User: The target is endoribonuclease YbeY from Actinomycetota: MSIEVNNESVVEVDEAALQRLALYALDQLHVHPDAELSIVLVDEAAMEQLHVQWMDEPGPTDVLSFPMDELRPGTDDELTPAGLLGDVVLCPQVAQSQADTAGHSMLDELLLLTAHGILHLLGFDHAEPDEEREMFGLQREILLGFAAEERRRR
The starting design is a 69-residue minibinder: MLSPSERRRAERERRVPRARRELGVLEQRIAAVEERGGDPEDERTLRALRRIARRYERVIARLERALAQ

Structure prediction before any mutation:
């Protein structure tokens, strides 16, 4: 499993926690252990460049996903092939603001956004109510399971 | 009526121009940041944008190799 975390922001972030969450998420989604994922943390300026270009909306956003091989989640019987999932791009400053509003830590918010971004890389969407229910249900299961796993390992 | 292999090829043929357009716009953004001259924020922005651009280049190369076969 090649999960890269690169912090190109001025904000200090627990990068190892993001990597562990990503490993957990890909395992739960039956992705081949040799799949490649990149997580990049950027400041608001870089996120704004990407957000305007991709979404035609001003200002930075919390997370963007750039799928590469357009893989899908696997099943218990058949893993997703090895390949390039793509990039999950996170903005810690936006995550901090959202975390303050939600009443949890910036790291908790970044973990949530990482799981969300990984699901997007694997083809999940929330444009329709059924898709939204499925995607957020999986997201919740991943985050709850990861939190339990972290408690057991500590 | 297209066979499964013909559908996969057609999808690749459509995806390459789209990825090239997206890379082209990203390269224009990179160039604009480069012109400002490199304070630390701009250098971080450039590293992030270039990382994503390299991923697009890899995908395009893989798709083009598949289409050449």
């Amino acid at each position: 499993m090649s999960i890269e975390v690169n912090n190109e922001s001025v904000v200090e972030v627990d990068e190892a926690a993001l990597q562990r969450l990503a490993l957990y998420a890909l395992d739960q989604l039956h992705v081949h252990p040799d799949a490649e994922l990149s997580i990049v943390l950027v400041d608001e300026a870089a996120m704004e460049q990407l957000h305007v270009q991709w979404m035609d909306e001003p200002g930075p956003t919390d997370v963007l996903s750039f799928p590469m091989d357009e893989l899908r989640p696997g099943t218990d019987d058949e893993l997703t092939p090895a390949g390039l999932l793509g990039d999950v791009v996170l903005c810690p400053q936006v995550a901090q603001s959202q975390a303050d509003t939600a009443g949890h830590s910036m790291l908790d918010e970044l973990l949530l956004l990482t799981a969300h971004g990984i699901l997007h890389l694997l083809g999940f969407d929330h444009a329709e109510p059924d898709e939204e229910r499925e995607m957020f249900g999986l997201q919740r299961e991943i985050l709850l399971g990861f939190a339990a796993e972290e408690r057991r390992r500590r | 009526m297209l066979s499964p292999s013909e559908r996969r090829r057609a999808e690749r043929e459509r995806r390459v121009p789209r990825a090239r357009r997206e890379l082209g716009v990203l390269e224009q953004r990179i160039a604009a940041v480069e012109e400002r001259g490199g304070d630390p924020e701009d250098e971080r922005t450039l590293r992030a944008l270039r990382r994503i651009a390299r991923r697009y280049e890899r995908v395009i190369a893989r798709l083009e190799r598949a289409l050449a076969q």
Where do they meet?

Expert: The binder's two helices lie across a hydrophobic stretch of the target, including Leu50, Trp54 and Met68, bordered by acidic residues such as Glu8, Asp43, Glu70 and Asp87. Every structure and outcome here is computed, not measured.

User: Suppose the binder has tyrosine in place of Arg15. Is that an upgrade?

Expert: No, more of a wash in the predictions. Arg15, on the first helix, forms a salt bridge with target Glu70 and a hydrogen bond to the Met68 backbone. Tyrosine only grazes Pro67 and Met68, but new hydrogen bonds elsewhere may compensate.

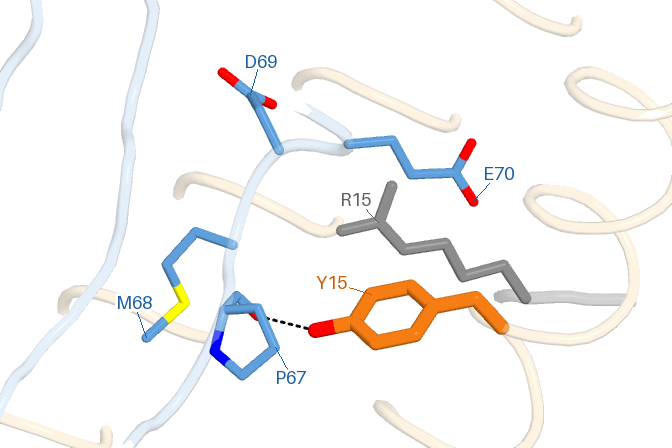
Tyrosine in place of binder Arg15, with the old side chain gray, the new one orange and target Pro67, Met68 and Glu70 blue. Here and below, any dashes link polar atoms that lie close in one sampled model; some don't hold up in repeat predictions, and the text doesn't count them.

User: How does isoleucine in place of Thr45 fare?

Expert: Likely on par with the incumbent, the best design so far. This second-helix threonine rests against target Ala46. Isoleucine also reaches target Ala45, for no evident gain.

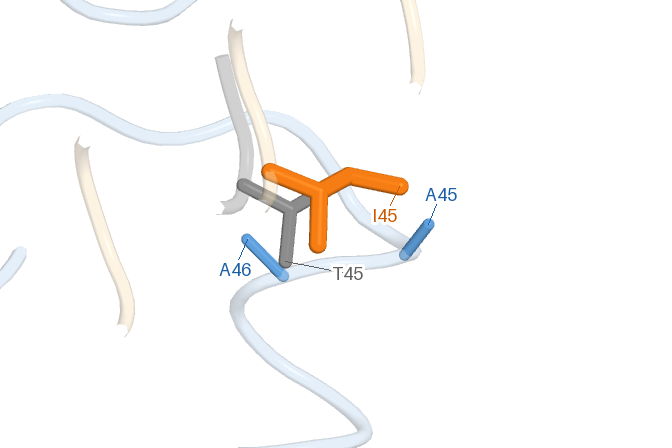
Isoleucine in place of Thr45, beside target Ala45 and Ala46.

User: Which way does binding move with lysine in place of Arg18 and isoleucine in place of Arg44?

Expert: Sharply downward, by prediction. Arg18 only brushes target Glu70, while Arg44 pairs with Asp43 and lies along the Glu8 to Val10 loop. The variant has no reliable pose, and neither mutation can be singled out.

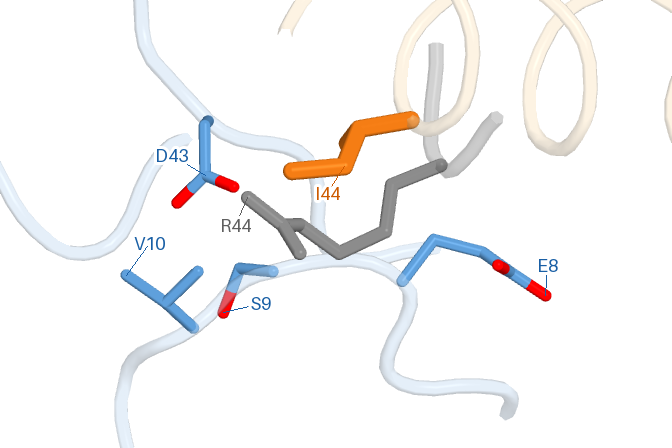
Isoleucine in place of Arg44, with target Glu8, Val10 and Asp43.

User: How would you categorise threonine in place of Ile52?

Expert: Strongly affinity-reducing, as modelled. Ile52, midway along the second helix, sits against target Leu50. The variant cannot be placed confidently, but a smaller, polar side chain plausibly leaves that greasy patch poorly covered.

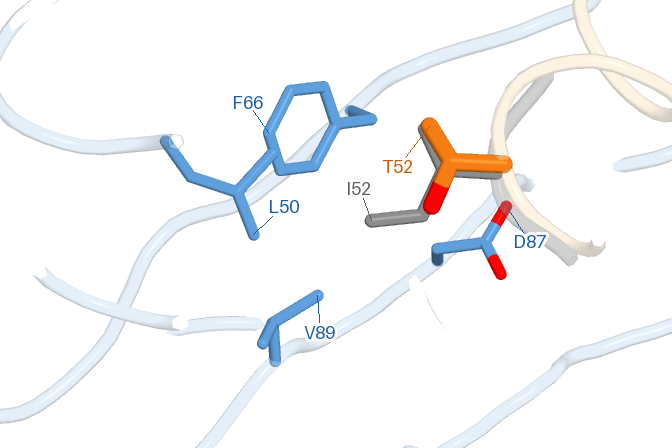
Threonine in place of Ile52, laid onto the earlier design's pose, near target Leu50 and Phe66.

User: Is serine in place of Ala48 an upgrade?

Expert: No, a predicted downgrade. Ala48 nestles against target Glu8 and Val42. The serine variant's pose is uncertain; a hydroxyl may be unwelcome in such close quarters.

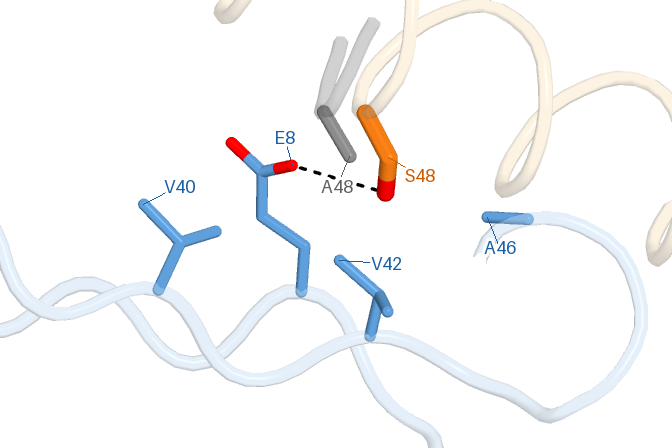
Serine in place of Ala48, with target Glu8 and Val42.

User: How does a variant with lysine in place of Arg15 and leucine in place of Arg47 compare?

Expert: Likely worse than the incumbent. Lysine keeps the hydrogen bond to target Met68 but loses the Glu70 salt bridge, and leucine gives up Arg47's bridge to Glu8. Since tyrosine is tolerated at 15, suspicion leans toward position 47, though nothing isolates it.

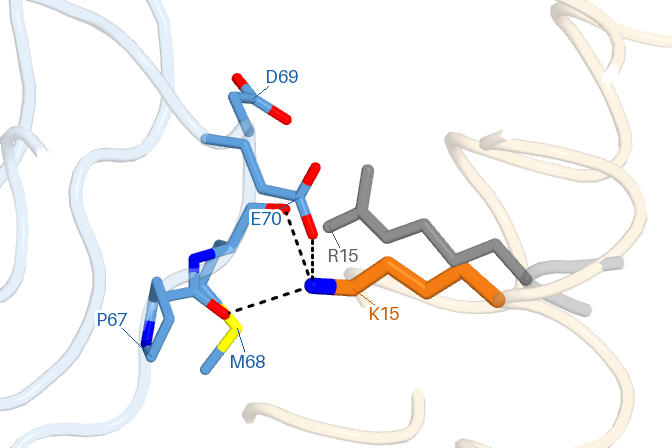
Lysine in place of Arg15, with target Met68 and Glu70.

User: Where does binding go with phenylalanine in place of both Val25 and Val59?

Expert: Steeply upward in the predictions, and this variant becomes the incumbent. On the first helix, Val25 touches target Gln53, and phenylalanine adds Trp54. On the second, Val59 touches Met68, and phenylalanine adds Asp69 and Leu84. The rings probably cover surface that valine is too short to reach, but they share the credit.

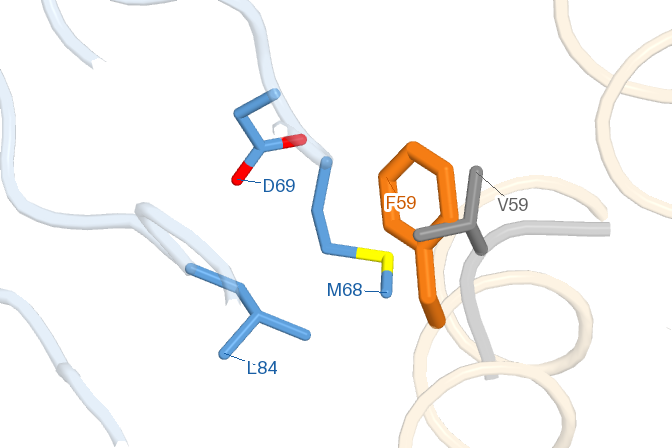
Phenylalanine in place of Val59, with target Met68, Asp69 and Leu84.

User: What category does phenylalanine in place of Arg29 fall into?

Expert: Affinity-neutral, by prediction. Arg29 hydrogen-bonds to target Gln49 and leans on Gln53. The ring lies against Gln49 and Leu50, while binder Ile52 loses touch with Leu50, so this looks like an even trade.

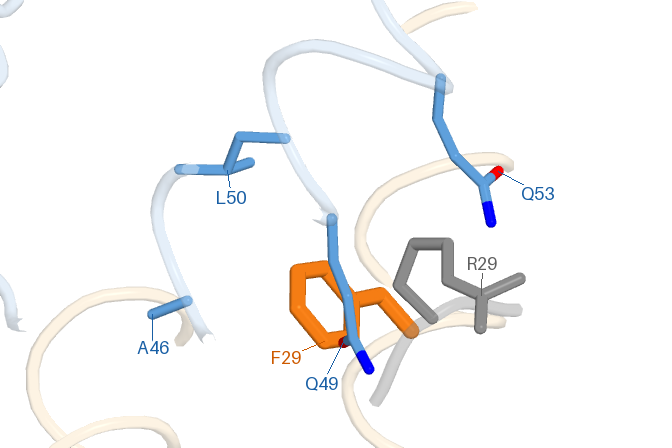
Phenylalanine in place of Arg29, with target Gln49, Leu50 and Gln53.

User: Suppose we put glutamate in place of Arg55. An upgrade?

Expert: No, a predicted wash. Arg55 bridges to target Glu4 and Asp87 and hydrogen-bonds to Ser38. Glutamate loses those bonds and puts a negative charge near Asp87. Binder Ala48 and Arg51 gain some packing, but the contacts do not really explain the tolerance.

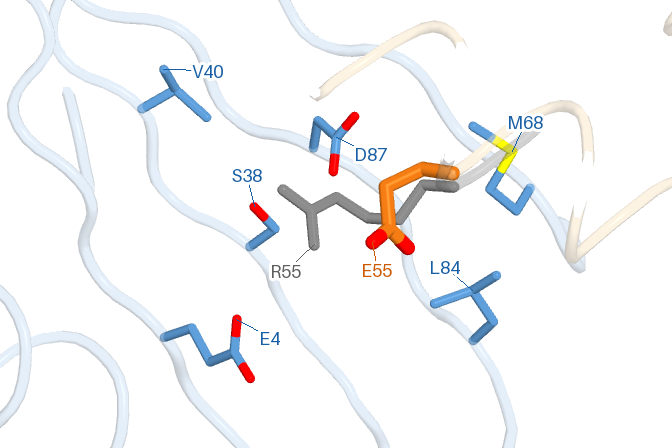
Glutamate in place of Arg55, with target Glu4, Ser38 and Asp87.

User: How does the binder fare with arginine in place of Glu22 together with glutamate in place of Arg55?

Expert: Likely worse than the incumbent. Position 22 leaves target Trp54 for a hydrogen bond to the Pro67 backbone, and binder Arg15 loses its bonds to Pro67 and Met68, shifting to Asp69. Glu55 faces the like charges of Glu4 and Asp87. It is tolerated alone, which points to Arg22 or the combination.

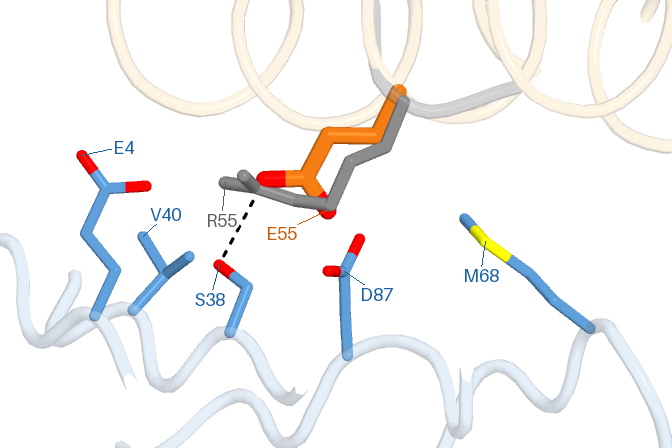
Glutamate in place of Arg55, with target Glu4 and Asp87.

User: In what direction do glutamine in place of Arg44 and phenylalanine in place of Arg47 move binding?

Expert: Far downward, as computed. These arginines pair with target Asp43 and Glu8, respectively, and without them no dependable pose emerges. Removing neighbouring positive charges from an acidic edge may be too much.

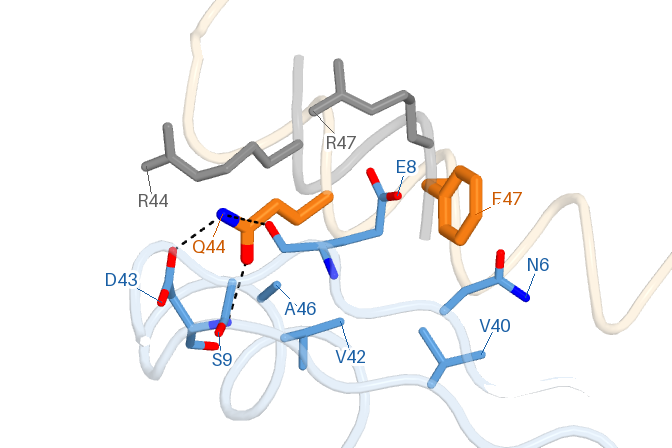
Glutamine in place of Arg44 and phenylalanine in place of Arg47, with target Glu8 and Asp43.

User: Categorise threonine in place of Arg44 with leucine in place of Ile52.

Expert: Affinity-neutral in the predictions. Threonine loses the salt bridge to target Asp43, while leucine keeps Leu50 and adds Phe66 and Asp87. A gain may offset a loss, or both may be harmless. Either way, Arg44 is not indispensable.

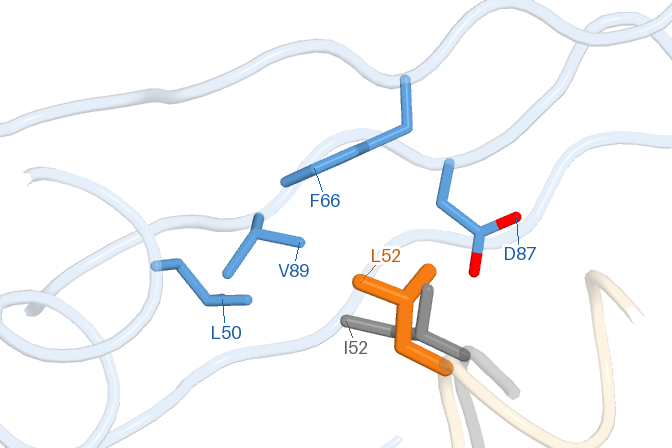
Leucine in place of Ile52, with target Leu50, Phe66 and Asp87.

User: Would glutamate in place of Arg62 be an upgrade?

Expert: No, it is predicted to change little. In the incumbent, Arg62, late in the second helix, only skims target Gly83 and Leu84. Glutamate makes no lasting contact, so there seems little to lose.

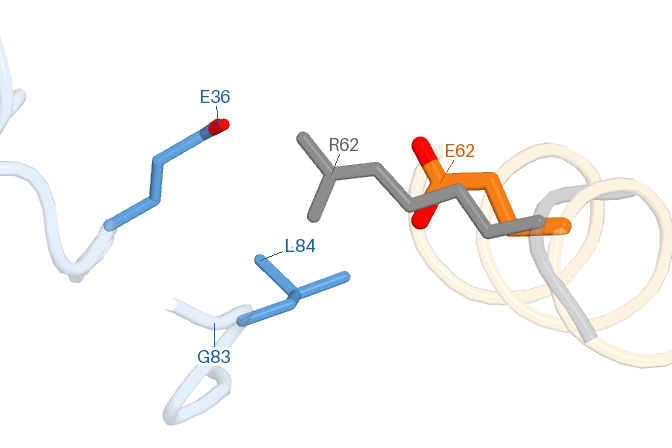
Glutamate in place of Arg62, near target Gly83 and Leu84.

User: How do leucine in place of Arg15 and valine in place of Phe59 fare together?

Expert: Likely far worse than the incumbent. Leucine touches target Glu70 but cannot form Arg15's salt bridge or its hydrogen bonds to the Pro67 and Met68 backbone. Valine loses Asp69, and binder Phe25 slips off Trp54. This fits a role for the ring at 59 without separating the mutations.

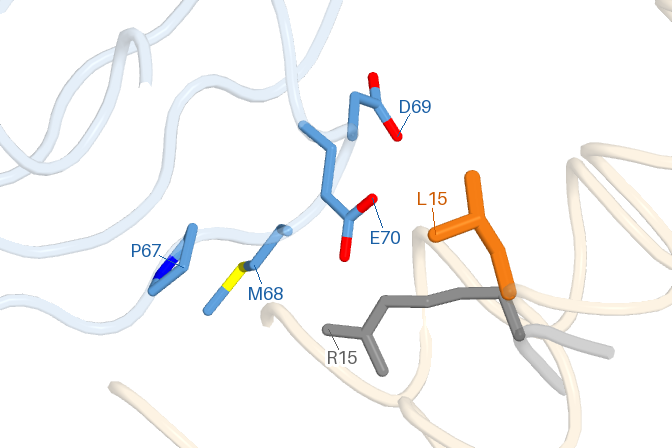
Leucine in place of Arg15, with target Pro67, Met68 and Glu70.

User: Which way does binding go with lysine in place of Arg18 and valine in place of Arg44?

Expert: Sharply downward, by prediction. Lysine preserves the salt bridge Arg18 now makes with target Glu70, while valine loses Asp43 pairing and Val10 contact. Yet the threonine variant loses those too and holds up, so the contacts leave the cause open. Both variants combining Lys18 with a hydrophobic residue at 44 fare badly.

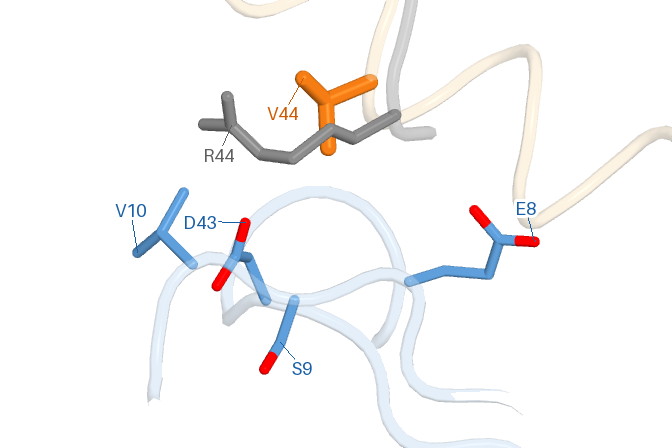
Valine in place of Arg44, with target Glu8, Val10 and Asp43.

User: How would you class tryptophan in place of Phe25?

Expert: Affinity-neutral, as modelled. Both rings lie against target Gln53 and Trp54, so the extra bulk apparently adds little.

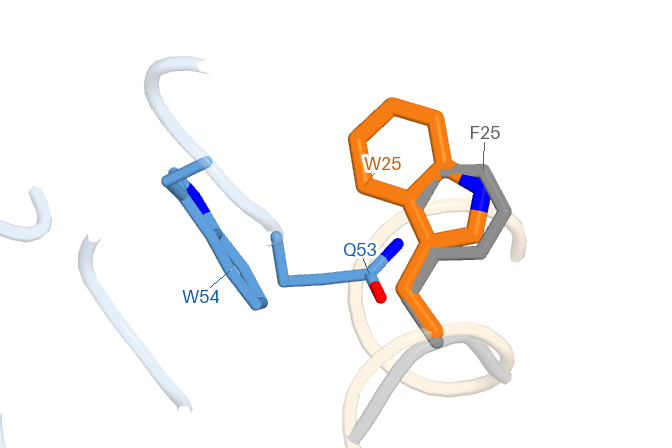
Tryptophan in place of Phe25, with target Gln53 and Trp54.

User: Suppose valine goes in place of Glu22. Is that an upgrade?

Expert: Yes, a predicted upgrade, and the new incumbent. Glu22 rests on target Trp54, whereas valine meets Phe66. Binder Phe25 gains Leu50, and Arg15 moves its backbone bonding to Asp69. A compact nonpolar residue probably suits this aromatic neighbourhood better than either charged one.

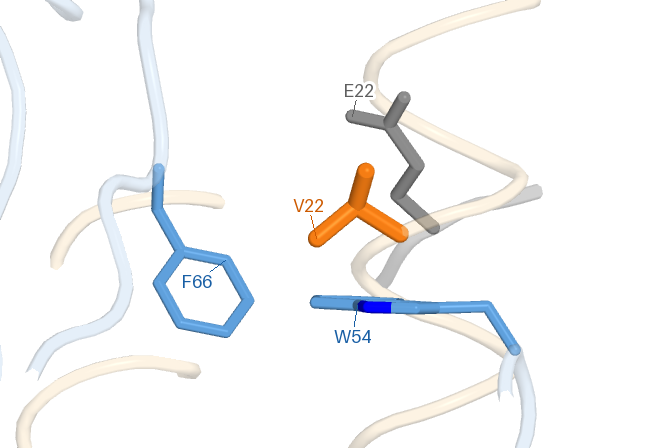
Valine in place of Glu22, with target Trp54 and Phe66.

User: How does the binder fare with arginine in place of Ala19 and histidine in place of Arg51?

Expert: Likely worse than the incumbent. Ala19 has no stable contact, while arginine bonds to the target's Pro67 and Met68 backbone and pairs with Glu70. Histidine exchanges Arg51's Asn6 hydrogen bond and Glu8 salt bridge for a bond to Ser38, and binder Arg15 loses its bond to Asp69. The losses seem to outweigh the gains, though either mutation could be responsible.

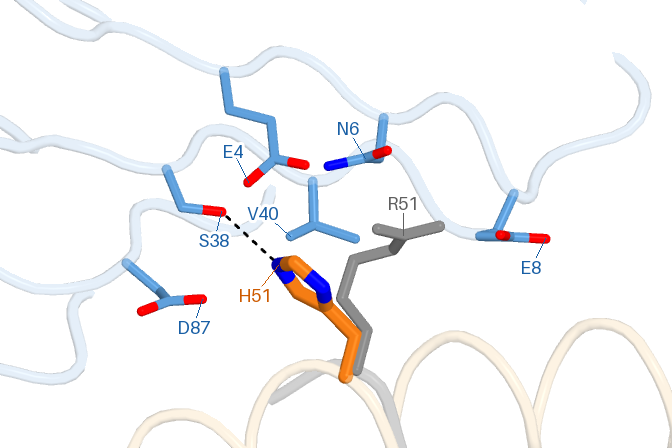
Histidine in place of Arg51, with target Asn6, Glu8 and Ser38.

User: Which design comes out best overall?

Expert: The one carrying Val22, Phe25 and Phe59, predicted to bind far better than the start, with a confidently modelled interface: MLSPSERRRAERERRVPRARRVLGFLEQRIAAVEERGGDPEDERTLRALRRIARRYERFIARLERALAQ

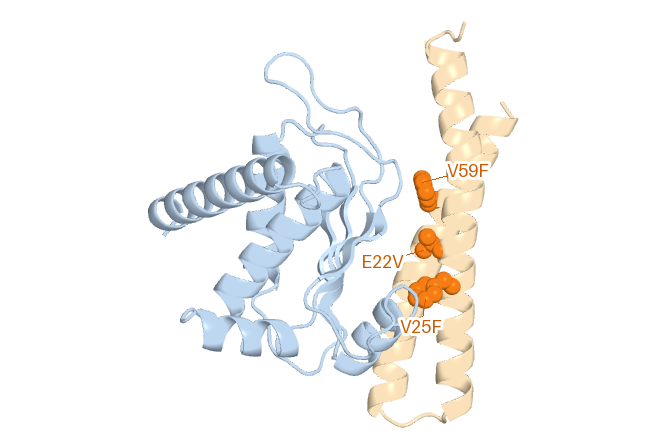
The final complex, with the target pale blue, the binder pale orange and side chains that differ from the start as orange spheres.

User: What does this target want from a binder?

Expert: The predictions favor a hydrophobic centre: Val22 against target Phe66, an aromatic ring at 25 by Leu50 and Gln53, isoleucine or perhaps leucine at 52 against Leu50, and Phe59 over Met68 and Leu84. The rings at 25 and 59 earn their place as a pair. Alanine suits position 48.

Around that centre, they favor keeping Arg47 and Arg51 by target Glu8, and Arg18 by Glu70, although the evidence comes only from paired mutations. Binder positions 15, 29, 45, 55 and 62 each tolerate the single substitution tried there, so a salt bridge need not be essential. They disfavor small polar residues at 48 and 52, a charge at 22, and replacing the arginines at 44 and 47 together.